# Substitutions in a minibinder against an AlpA family phage regulatory protein

The target was an AlpA family phage regulatory protein from Acidobacteriota.

Target sequence: MDMDEITGKTSIKSVQQTADVKVRAKLRLGEVERLIKKYRIIVPCLSRQTLQSMCEDGTFETAGSRPTRLGWLVYEDSFWKWARGMEINL

Starting binder: MSVEEMVRALGDEAIRGLRREPEKPRAVIAEFIRQVKALLRRYPEYEEELQRAQTREYARYYRVYRELRREARARAAAHQ

The two are predicted to dock like this:
Amino acid sequence: MDMDEITGKTSIKSVQQTADVKVRAKLRLGEVERLIKKYRIIVPCLSRQTLQSMCEDGTFETAGSRPTRLGWLVYEDSFWKWARGMEINL
Amino acid sequence: MSVEEMVRALGDEAIRGLRREPEKPRAVIAEFIRQVKALLRRYPEYEEELQRAQTREYARYYRVYRELRREARARAAAHQ
């Protein structure tokens, strides 16, 4: 597997080629709560008030500096960056 | 000192940092997380206790943050 192209599988390369997509997926805080619970990122899950505070203090990068009509919209990549920082073995 | 007391001390340090510079909260909470991870690596037999203490102190930190935010907003409103 020493080919200059990754593996001929290009599955990672295919993702990268579609990654000209500049749109960043966004999460409402209810979805953030569900993900924290599902993956047990912190147990018990943080309160809605704390999640709102994390949007306000910039821990979660959000669409806009204020909540929208749907509440805060957290960029999903920012959520996972935070979640990975919570992992013991990183 | 118990692991719970160790985490409480880290939380106290984070809260002191927050009160000292309430406009720069992110670095303080990130350092708290890093320090708890070090404890989890060092004392894996206390994982459940450390995780509960981490959650408790995380919540306590953000209660203080909200308190400070509320106070700052009140001061701004008084200057209108």

All structures and effects were computed, and none was measured by experiment.

## Y65F

The Y65F variant of the binder gained predicted affinity over the starting design. In helix 3, Y65 had rested against target S53 and D57; phenylalanine kept both contacts and added E56. Removing the hydroxyl may have let the ring settle better along this target helix. The variant became the template, the best design so far and the basis for further substitutions.

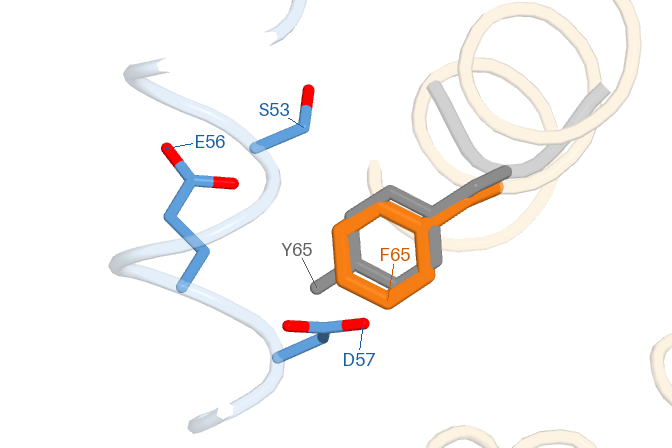
Y65F beside target S53, E56 and D57, with the old side chain gray, the new one orange and target residues blue. In every panel, a dashed line is a polar contact in that particular model; some don't hold up in repeat predictions, and the text doesn't count them.

## R52L

Bottom line on R52L: improved predicted binding. The helix 3 arginine had only grazed target V43, and leucine brushed both V43 and P44. Binder Y58 gained contact with target T50, while binder T55 lost a hydrogen bond to the target P44 backbone. A nonpolar side chain plausibly suited this hydrophobic loop better than a charge. R52L joined the template.

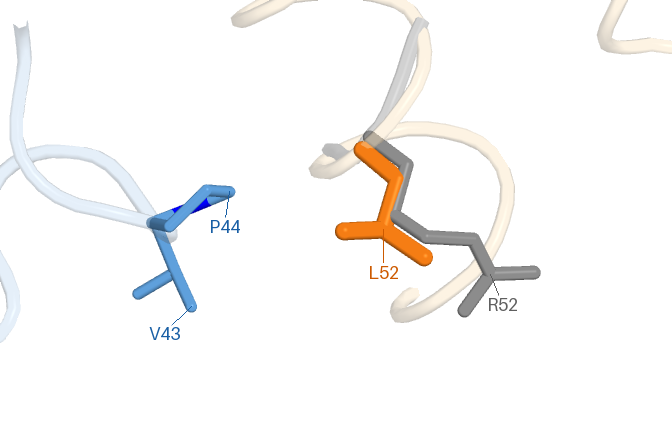
R52L near target V43 and P44.

## F65Q

With F65Q, the modelled binder held the target more loosely than the template did. Glutamine touched and hydrogen-bonded to target D57 but gave up the ring's contacts with S53 and E56, and binder Y62 stopped packing against D57. The new bond apparently could not replace a broad aromatic surface, so F65 stayed.

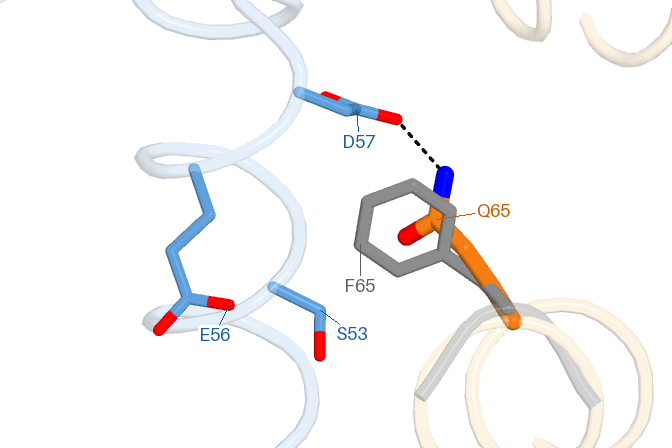
F65Q with target S53, E56 and D57.

## Y62T

The Y62T variant showed greatly reduced binding in the prediction. From helix 3, Y62 had lain against target T50, S53, M54 and D57 and hydrogen-bonded to D57 and T59. With threonine the binder shifted, leaving this residue in faint contact with target G85 through I88, and binder R26, K37 and T55 lost contacts too. Threonine was probably too short to anchor the helix. The template kept Y62.

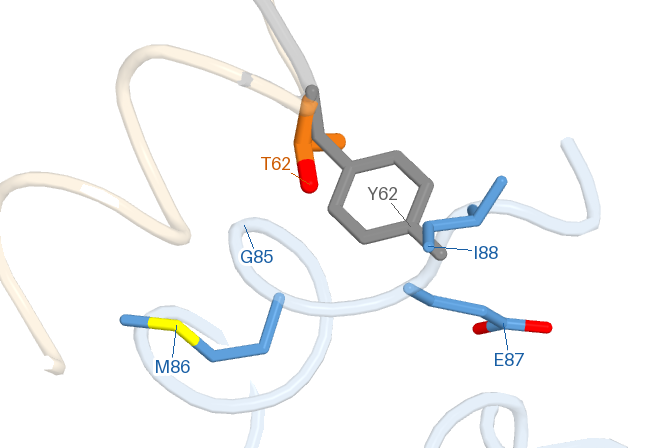
Y62T near target G85, M86, E87 and I88, with the old binder laid onto the new pose.

## R26N

R26N was expected to weaken binding sharply. R26, in helix 2, had packed against target loop residues G58 and T59 and hydrogen-bonded to the G58 backbone. Asparagine scarcely reached T59, and the binder moved on the target. A short polar side chain seemed unable to hold this edge of the interface, and it was not carried forward.

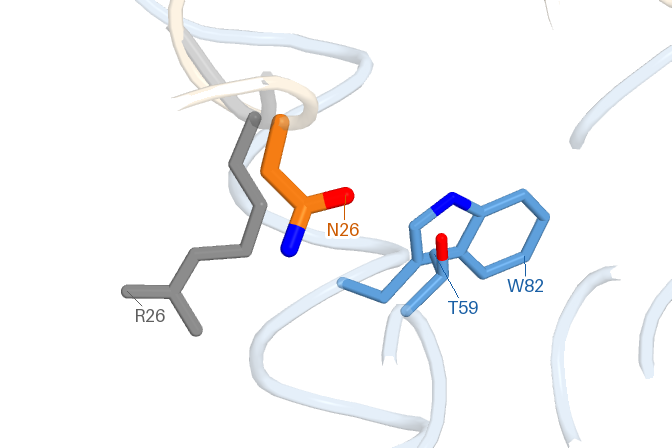
R26N with target T59 and W82, the old binder superimposed on the new pose.

## Q51W

The Q51W variant lost much of its predicted affinity. Q51 in helix 3 had made only glancing contact with target V43, whereas tryptophan pressed against V43 and I88. Meanwhile, binder K37 lost its hydrogen bond to the target E87 backbone. The bulky ring may have disturbed the target's C-terminal tail at a cost greater than the added packing. Q51 was retained.

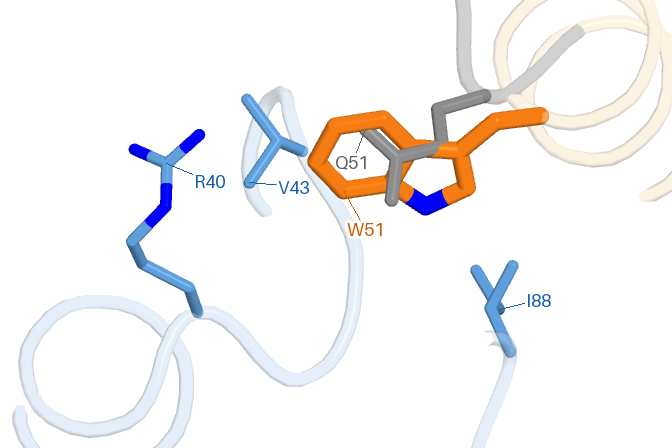
Q51W among target R40, V43 and I88.

## R26V

Bottom line on R26V: predicted binding about the same. Valine gave up the hydrogen bond to the target G58 backbone and the contact with T59, but sat against D57 and G58. Read alongside R26N, this suggested that packing, whether from valine or arginine's aliphatic stem, mattered more than charge or the hydrogen bond. The template was unchanged.

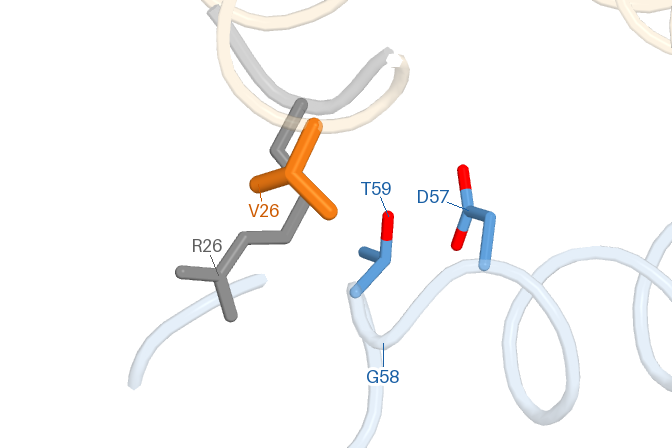
R26V next to target D57, G58 and T59.

## I33L

With I33L, the binder was predicted to be far looser than the template. Both side chains at this helix 2 position lay against target M86, so the contacts did not explain the drop. I33 stayed.

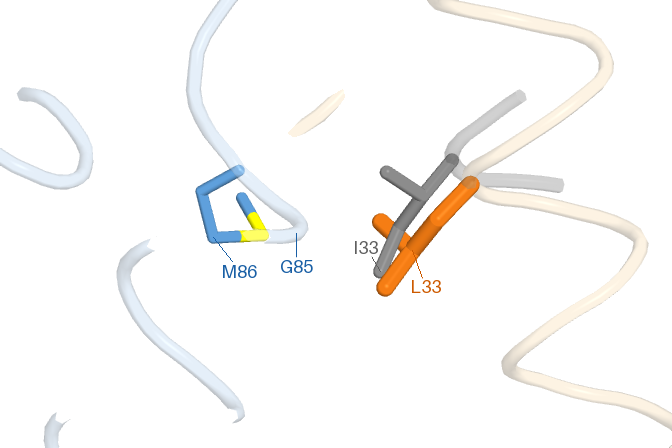
I33L beside target G85 and M86.

## Y62Q

The Y62Q variant showed much weaker computed binding. Glutamine still met target T50, S53 and M54 and hydrogen-bonded to S53 and D57, but lost the packing against D57 and the bond to T59. Binder T55 and R66 gained contacts, while Y58 and F65 lost some. As with threonine, a polar group seemed a poor substitute for tyrosine's ring and hydroxyl together. Y62 remained.

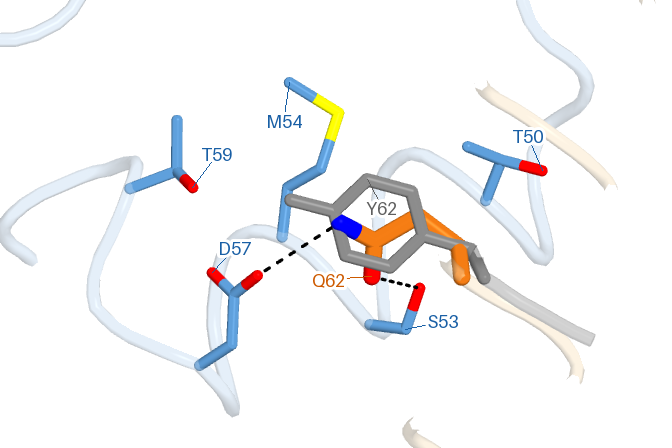
Y62Q with target T50, S53, M54, D57 and T59.

## T55I

T55I was expected to weaken binding severely. In helix 3, T55 had nestled against target I42, V43 and P44 and hydrogen-bonded to the V43 backbone. Isoleucine retained only I42, and a new bond from binder K37 to the target L90 backbone did not compensate. Even a hydrophobic loop exposes polar backbone groups, which likely favored a small side chain with a hydroxyl. The substitution was dropped.

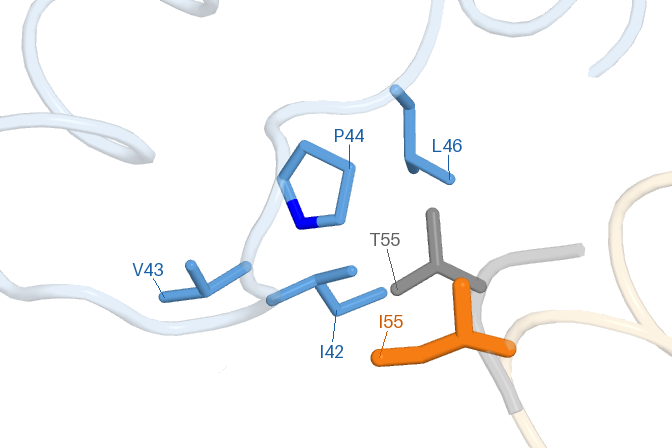
T55I alongside target I42, V43, P44 and L46.

## R66N

The R66N variant suffered a large loss of predicted affinity. R66 in helix 3 had reached along target Q49 and hydrogen-bonded to S53. Asparagine preserved a bond to S53 but lost Q49, and binder Y58 lost contact with target T50. The hydrogen bond alone appeared insufficient without arginine's reach. The template kept R66.

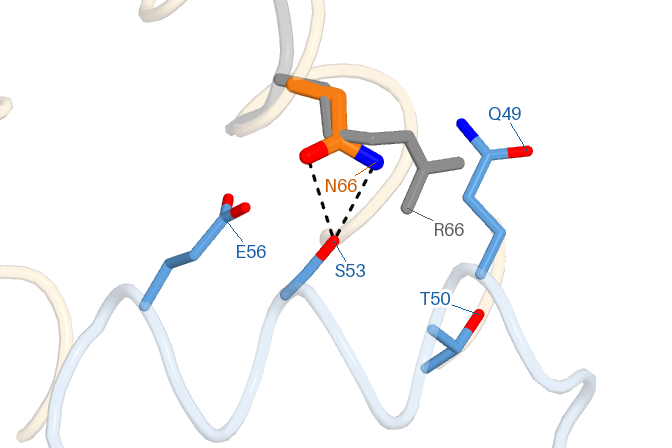
R66N near target Q49, T50, S53 and E56.

## R69K

Bottom line on R69K: modelled binding essentially unaffected. Lysine kept this helix 3 position's salt bridge to target E56, though not arginine's packing against it, and binder K37 gained a hydrogen bond to the target L90 backbone. Either positive side chain seemed adequate opposite the glutamate. R69 stayed in the template.

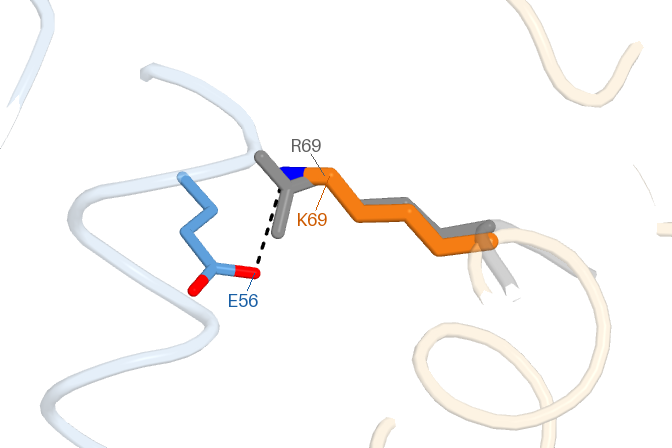
R69K opposite target E56.

## R66L

R66L gave a far looser binder than the template in the prediction. No reliable placement on the target emerged, so leucine's contacts could not be assigned. Its side chain cannot supply arginine's hydrogen bond to target S53 and, like asparagine, is shorter and uncharged, which may have contributed. It was not adopted.

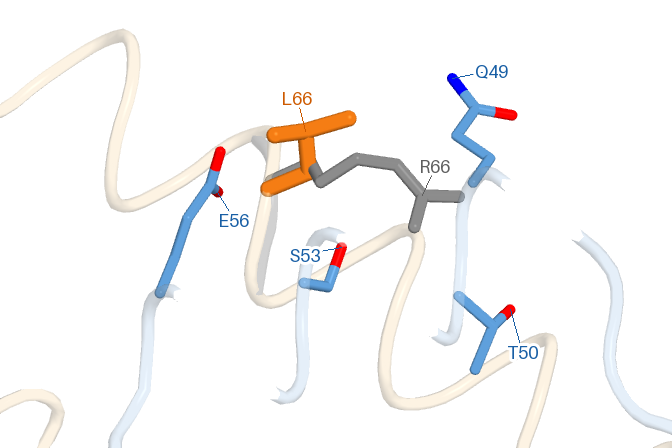
R66L laid onto the earlier design's pose, with target Q49, T50, S53 and E56.

## F65W

The F65W variant showed improved predicted binding. Tryptophan lay against the same target residues as phenylalanine: S53, E56 and D57. Its larger ring may have covered them more fully, consistent with the poorer showing of glutamine, although the unchanged partners left the reason open. W65 entered the template.

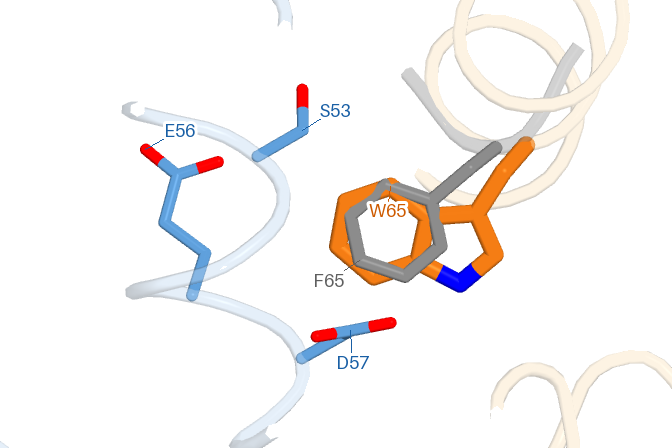
F65W against target S53, E56 and D57.

## Y58I

Y58I was expected to improve binding. The helix 3 tyrosine had contacted target I42, L46, T50, M54 and M86 and hydrogen-bonded to W82, while isoleucine touched only L46. New packing appeared between binder R41 and target I88, binder L52 and target P44, and binder Q54 and target I42. Binder T55 lost its contacts with target I42 and V43, including the backbone bond. The smaller side chain may have let its neighbors seat more closely, outweighing its own losses. I58 was carried forward.

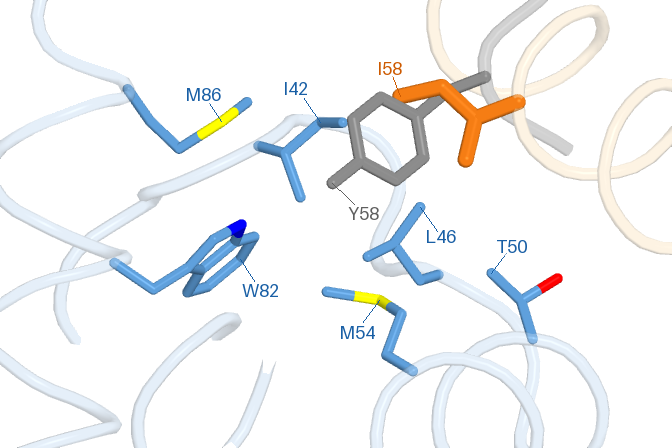
Y58I amid target I42, L46, T50, M54, W82 and M86.

## R66Y

The R66Y variant lost a great deal of predicted affinity. Tyrosine packed against and hydrogen-bonded to target E56 in place of arginine's partners Q49 and S53, and binder Y62 lost contact with target T50. Together with asparagine and leucine, this suggested a need for a long, flexible, perhaps positive side chain spanning Q49 and S53. R66 was kept.

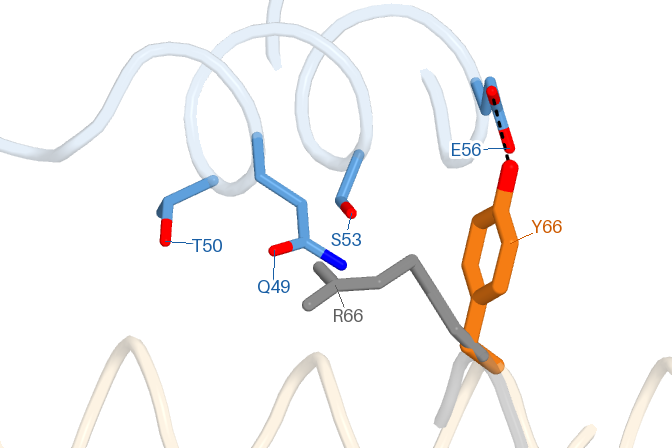
R66Y beside target Q49, T50, S53 and E56.

## R52L+Y58I+Y65W

The best design overall was R52L+Y58I+Y65W. It was predicted to bind far better than the starting design, and its interface was modelled with confidence.

Final binder: MSVEEMVRALGDEAIRGLRREPEKPRAVIAEFIRQVKALLRRYPEYEEELQLAQTREIARYYRVWRELRREARARAAAHQ

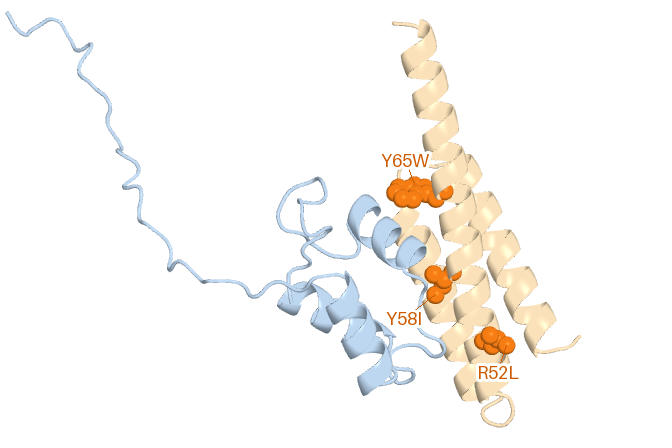
The final complex, with the target pale blue, the binder pale orange and the R52L+Y58I+Y65W side chains as orange spheres.

## What the predictions favored

Along the target helix from Q49 to D57, the predictions favored aromatic cover flanked by long basic side chains. On the binder, that meant tyrosine at 62, a large ring at 65 (tryptophan was the best tried), arginine at 66, and arginine or lysine at 69 to pair with target E56. Near target G58, binder position 26 appeared to need packing, which arginine or valine provided.

At the target loop from I42 to L46, they favored leucine at binder position 52, isoleucine over tyrosine at 58, and threonine at 55, which bonded to the target P44 backbone in the final design. At the target's C-terminal end, binder I33 covered M86, binder L40 met I88, and binder K37 and R41 hydrogen-bonded to the backbone. Of these four binder positions, only 33 was varied.

The predictions argued against smaller polar residues at binder positions 62 and 65, replacing R66, asparagine at 26, tryptophan at 51, isoleucine at 55, and even the conservative change to leucine at 33.